Q: The target is a DUF2203 family protein, or possibly one domain of it: MATPVDEVHARLPAIRVFTAAEADALVAPLEGIFARMDPKLARIRELRELVEDSEAYWGDDLALAPENDRENYARLLDDLDAARDELEADITDIRSLGAEPKDLHAGLVDFYARVNGNLAFLCWQRGEPRVAHWHTLEGGFAGRKPLEGPPKAEP

The starting design is an 87-residue minibinder: SIIEELKFILEQLELIIMSDKAIEYMEKAIEYAKKYSDNKEKVKELEELYKEVKELKDSKEGKIAGRPFYRKFIKIFKEIIEELEKQ

Co-folded model of the target and the binder:
Amino acid sequence: MATPVDEVHARLPAIRVFTAAEADALVAPLEGIFARMDPKLARIRELRELVEDSEAYWGDDLALAPENDRENYARLLDDLDAARDELEADITDIRSLGAEPKDLHAGLVDFYARVNGNLAFLCWQRGEPRVAHWHTLEGGFAGRKPLEGPPKAEP
Amino acid sequence: SIIEELKFILEQLELIIMSDKAIEYMEKAIEYAKKYSDNKEKVKELEELYKEVKELKDSKEGKIAGRPFYRKFIKIFKEIIEELEKQ
Repeated sequence: MATPVDEVHARLPAIRVFTAAEADALVAPLEGIFARMDPKLARIRELRELVEDSEAYWGDDLALAPENDRENYARLLDDLDAARDELEADITDIRSLGAEPKDLHAGLVDFYARVNGNLAFLCWQRGEPRVAHWHTLEGGFAGRKPLEGPPKAEP
Repeated sequence: SIIEELKFILEQLELIIMSDKAIEYMEKAIEYAKKYSDNKEKVKELEELYKEVKELKDSKEGKIAGRPFYRKFIKIFKEIIEELEKQ
């Protein structure tokens, strides 16, 4: 008969757990994905600003605006949807590496790991050359701590 | 953390207009709000706004008419996150 831990594993989707070395190997691919996301996020921001400007001008009565204005607004919405659809492939690519995106603008990515025997997250922020931090599932980025690693061992 | 999960959902909602993907994130937002928020009135309002957006998302005029509901959904969800951060 399976133990309670075995029973939980059999009933949940498999969680891929990373070592620090495995997560480190993903830093370069992740930087590449974020680099492709940069122009897409910039385009989305530009379109959002135009949408927000139109909404600020007309308020909640945009449905009562002249037809040309409604047509222009609808085109901005369609353009924004299309731009966001282009970004979706990159978000999927992050997840396909086994990583968990937590904040696209800040470039925050987590990896499930065992730290001191407990399930936790290895934590990486875009621009960091290595995965060098971790946090509890509850603590998040704000509670992240440096990893203890052999490369930092001093006499 | 739950706050980080909620903030990621909020980030996605802010990047998306009224699409099938937006509906997916609205549903996740409601699921988390039901589980973690004590503010039953705001949760009920999220559910009502979700239903309006879902009904309107598939046509041009529907998207225009529905945008205020979508913006209000985001506003209320953001308020729920702020309330949870204070705990």

Where do they meet?

A: The binder's first and fourth helices, and the loop after the first, cover a helical face of the target. There Leu41, Tyr73, Leu77 and Leu80 lie among charged residues such as Glu55, Asp81 and Arg84. The first helix also reaches the target's Pro101 to His105 stretch. Every structure and binding outcome here is computed, not measured.

Q: Can the mutant with I16V and I17Q out-bind the starting design?

A: No, the predictions have it tied, so the start stays. In the binder's loop, Val16 still rests on target Arg84. Gln17 keeps contact with target Leu77 and Leu80 and a backbone hydrogen bond to Asp81, suggesting that neither isoleucine is essential.

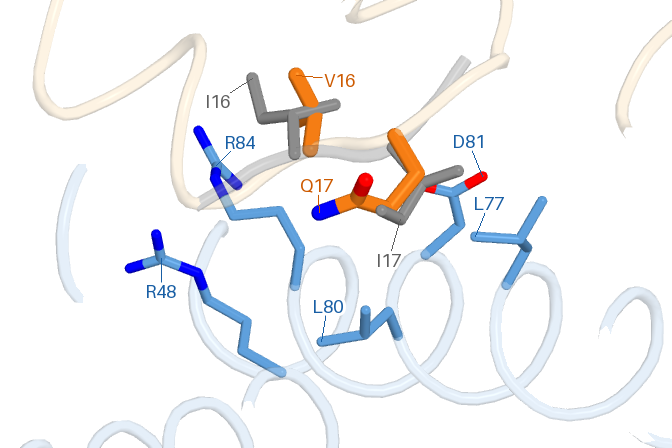
I16V and I17Q near target Leu77, Leu80, Asp81 and Arg84, with old side chains gray, new ones orange and target residues blue. The close-ups each come from a single predicted structure, whose polar contacts are dashed; some don't hold up in repeat predictions, and the text doesn't count them.

Q: Is the R67E mutant predicted to bind more strongly?

A: No, it appears to bind more weakly. Arg67, on the binder's fourth helix, forms a salt bridge with target Glu55 and a hydrogen bond with Tyr73. Glutamate loses both and pairs with target Arg48 instead, apparently a poor trade.

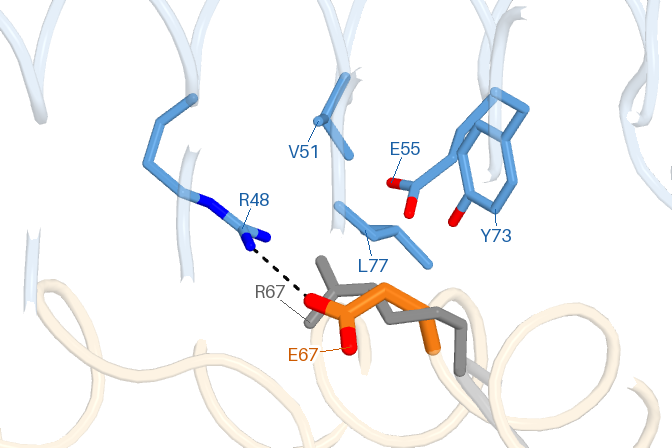
R67E with target Arg48, Glu55, Tyr73 and Leu77.

Q: Any binding benefit from I64V?

A: None, it is a predicted liability. Ile64, on the same helix, nestles among target Leu62, Ala63, Arg70 and Tyr73. Valine, one carbon smaller, reaches only Tyr73 and probably leaves the pocket underfilled.

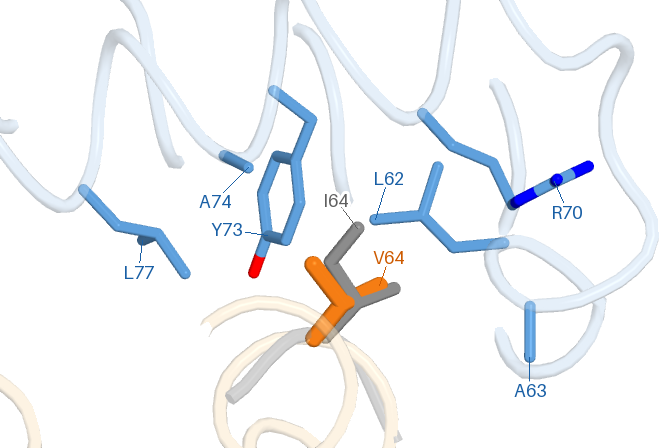
I64V with target Leu62, Ala63, Arg70 and Tyr73.

Q: Can L15V beat the best design so far?

A: No, it falls short in the predictions. Leu15, at the end of the binder's first helix, touches target Leu41. Valine meets Ile44 and Arg84 instead, so leucine's longer hydrophobic reach may matter.

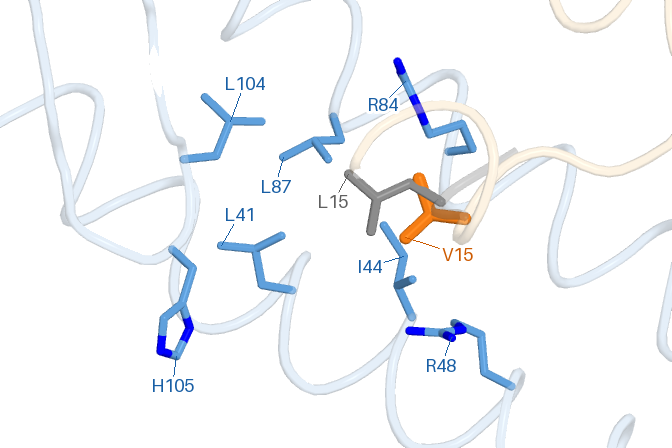
L15V with target Leu41, Ile44 and Arg84.

Q: Is E11D expected to strengthen binding?

A: No, it appears to weaken it. Glu11, in the first helix, lies along target Asp103, Leu104 and His105, hydrogen bonding to the backbone of the last two and to the histidine side chain. The shorter aspartate loses all this while keeping a negative charge near Asp103.

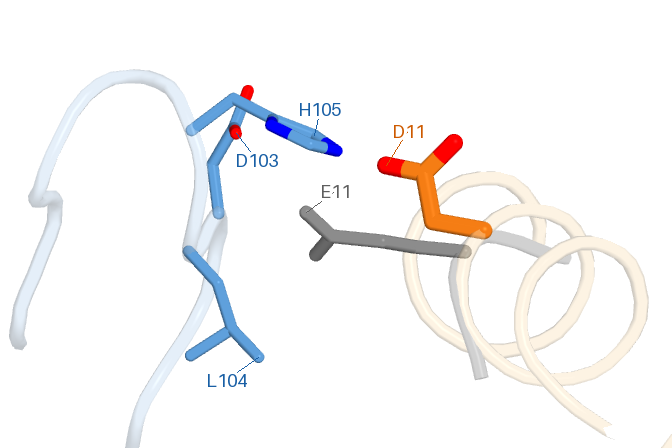
E11D with target Asp103, Leu104 and His105.

Q: Does I16R bring any benefit?

A: None, it is a large predicted liability. Arginine gains a salt bridge to target Glu88 but puts a positive charge beside Arg84, where isoleucine was neutral. Binder Ile17 also loses its backbone hydrogen bond to target Asp81. Repulsion and bulk plausibly outweigh the new pairing.

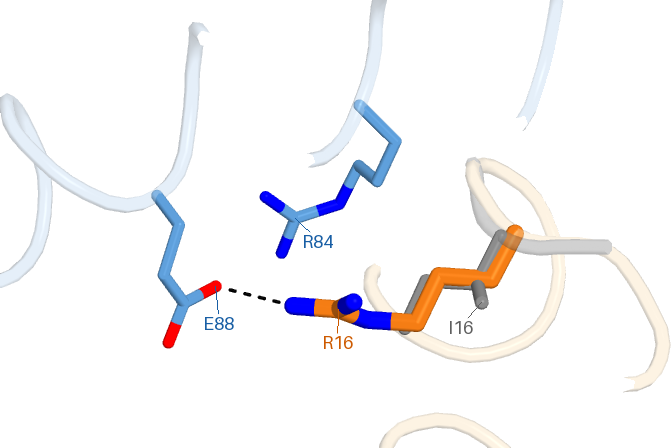
I16R with target Arg84 and Glu88.

Q: Can the E5D mutant out-bind the best design so far?

A: No, it is a computed tie, and Glu5 stays. Either acid, early in the first helix, forms a salt bridge with target Lys102, whose flexible side chain can presumably accommodate both lengths.

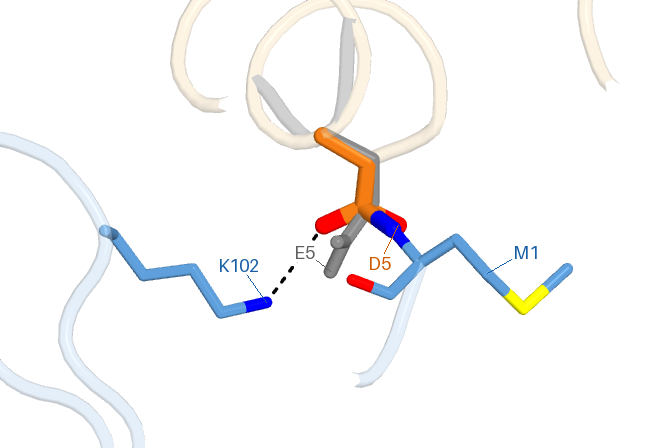
E5D with target Lys102.

Q: Is I64L predicted to bind more tightly?

A: No, it looks weaker. Leucine keeps target Arg70 and Tyr73 and adds Ala74, but loses Leu62 and Ala63. Binder Glu61 also loses its salt bridge to target Arg70. Leucine matches isoleucine in size, so the pocket seems to select for shape too.

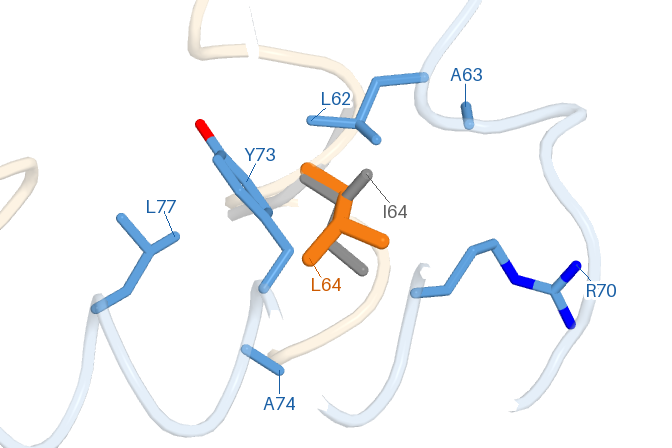
I64L with target Leu62, Ala63, Arg70, Tyr73 and Ala74.

Q: Any gain from L15P?

A: None, binding is predicted to suffer. Like valine, proline touches target Ile44 and misses Leu41. It may also distort the helix end: binder Glu14 loses its backbone hydrogen bond to target Arg48, and new contacts elsewhere apparently do not compensate.

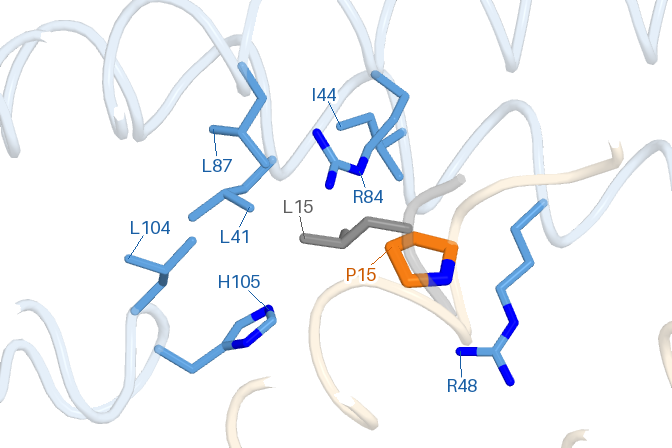
L15P with target Leu41, Ile44 and Arg48.

Q: Can E4D and E11Q together outdo the best design so far?

A: Yes, the predictions say they can, and both are carried forward. Gln11 keeps glutamate's reach and its hydrogen bond to the target's Leu104 backbone. It gives up those to His105 but replaces the like-charge encounter with Asp103 with a hydrogen bond. Binder Asp4 still bonds to the target's Phe141 backbone and sits near Asp110, but leaves Gly140. Relieved repulsion at position 11 is a plausible cause, though neither substitution is tested alone.

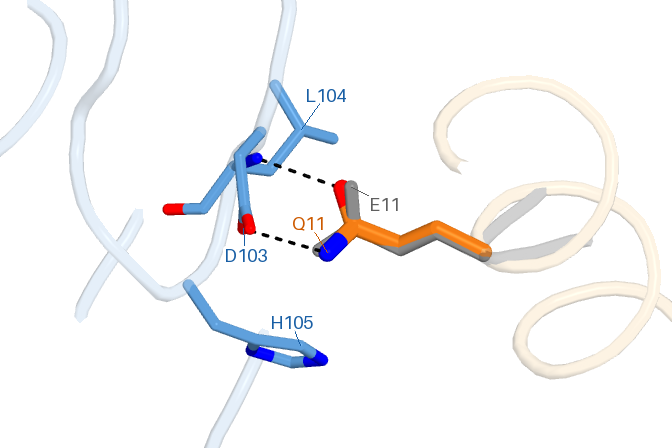
E11Q with target Asp103, Leu104 and His105.

Q: Is Q11A predicted to improve on that?

A: No, it appears to bind far more weakly. Glutamine's packing and hydrogen bonds along target Asp103 to His105 vanish, and alanine makes no lasting contact. Being uncharged is evidently not enough here.

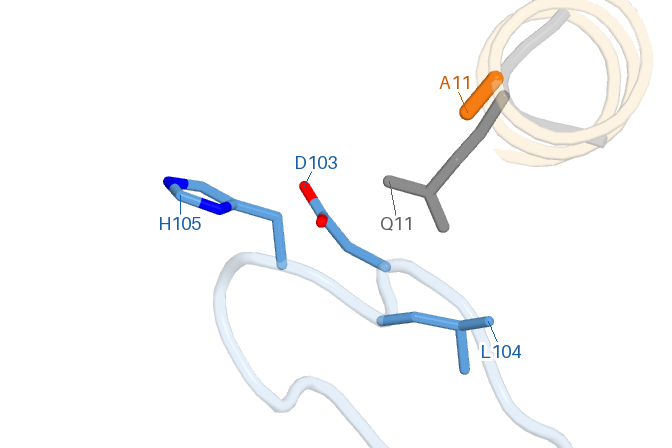
Q11A with target Asp103, Leu104 and His105.

Q: Any benefit from Q11L with I64Q?

A: None, the pair is a large predicted liability. Leu11 touches target Leu104 and His105 but cannot make glutamine's hydrogen bonds. Polar Gln64 keeps only Tyr73 of isoleucine's pocket, and neighboring salt bridges to target Arg70 and Asp78 disappear. Either substitution could be responsible, or both.

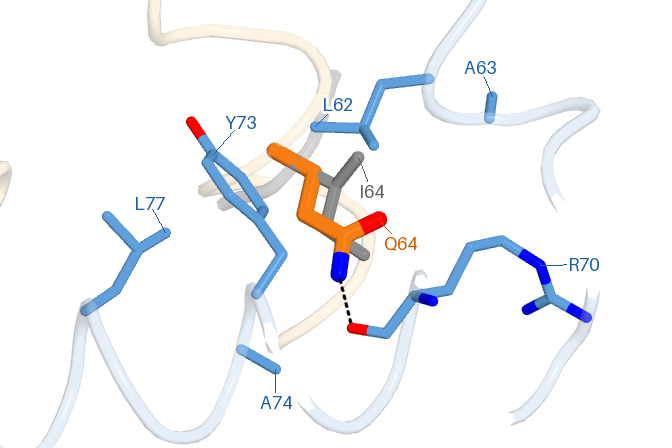
I64Q with target Leu62, Ala63, Arg70 and Tyr73.

Q: Can F8Q out-bind the best design so far?

A: No, it falls far short in the predictions. Phe8, in the first helix, lies against target Pro101, Lys102 and Leu104, whereas glutamine touches only Lys102. Binder Ser1 and Glu5 also lose their bonds to target Leu137 and Lys102, suggesting that the ring anchors this whole end of the helix.

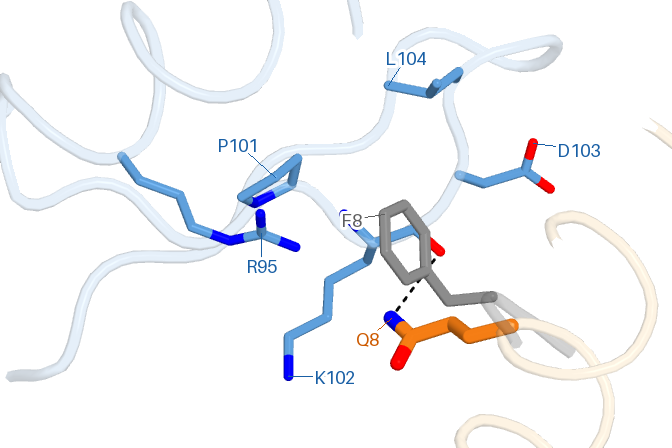
F8Q with target Pro101, Lys102 and Leu104.

Q: Is the I16S mutant predicted to bind more strongly?

A: Yes, it appears to, and it becomes the best design so far. Isoleucine only leans on target Arg84, while serine adds a hydrogen bond to it. A small polar group may suit this charged spot, even though binder Ile17 loses its backbone bond to target Asp81.

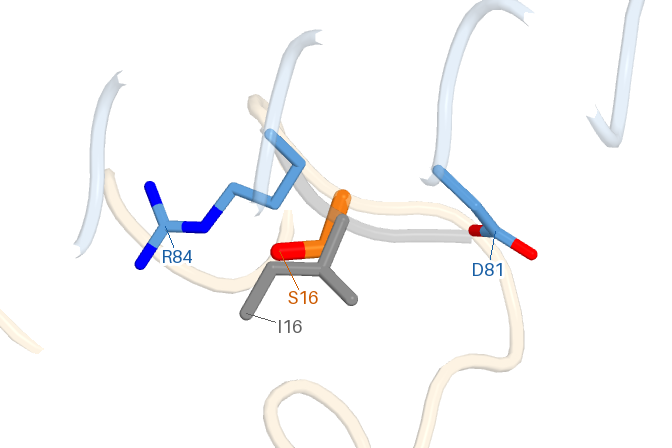
I16S with target Asp81 and Arg84.

Q: Any binding benefit from I17A?

A: Yes, a predicted benefit, and it is carried forward. Alanine touches target Leu77 and Leu80, as isoleucine does, and restores the backbone hydrogen bond to Asp81. The smaller side chain may let the loop settle against the target.

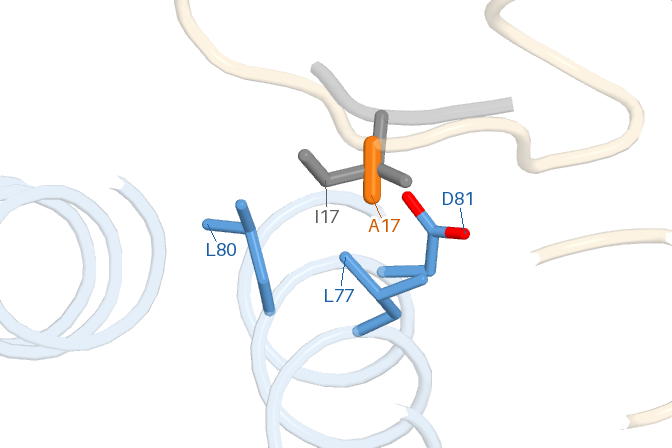
I17A with target Leu77, Leu80 and Asp81.

Q: Can S16T beat the best design so far?

A: No, the predictions have them level, so Ser16 stays. Threonine rests on target Arg84 without serine's hydrogen bond. That bond therefore seems dispensable, and being small and polar may matter more.

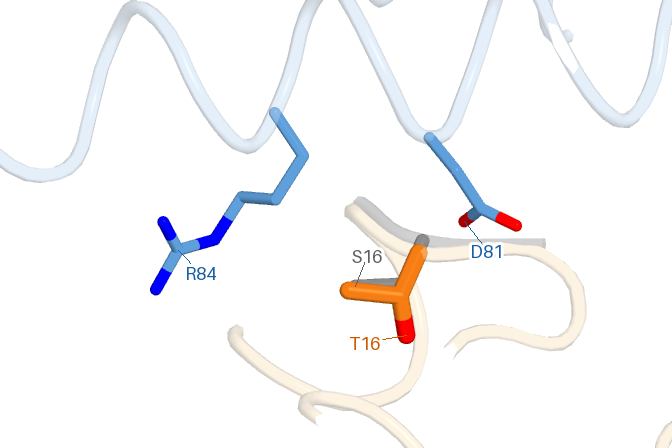
S16T with target Asp81 and Arg84.

Q: Which design is best overall?

A: The one carrying E4D, E11Q, I16S and I17A. Its modelled interface is confident, and it is predicted to bind far better than the start.

Its sequence is: SIIDELKFILQQLELSAMSDKAIEYMEKAIEYAKKYSDNKEKVKELEELYKEVKELKDSKEGKIAGRPFYRKFIKIFKEIIEELEKQ

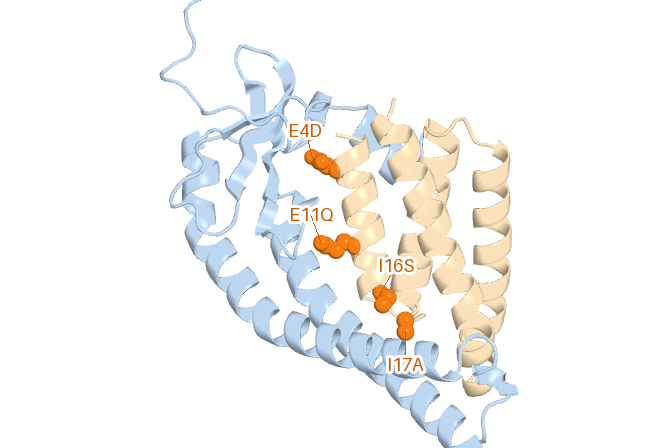
The final complex, with the target pale blue, the binder pale orange and side chains that differ from the start as orange spheres.

Q: What does this target want from a binder?

A: The predictions favor three hydrophobic anchors: Phe8 against the target's Pro101 and Leu104, Leu15 reaching its Leu41, and Ile64 shaped to the pocket between its Leu62 and Tyr73. At binder position 11 they favor a side chain long enough to hydrogen bond along target Asp103 to His105, with glutamine in the best design.

In the binder's loop, they favor small residues: serine or threonine at 16 beside target Arg84, and alanine at 17 over Leu77 and Leu80. Position 67 suits arginine, paired with target Glu55, while position 5 accepts either acid opposite Lys102.

They argue against shrinking or reshaping the anchors, shortening the side chain at 11, reversing the charge at 67, and placing arginine at 16 next to the target's own Arg84.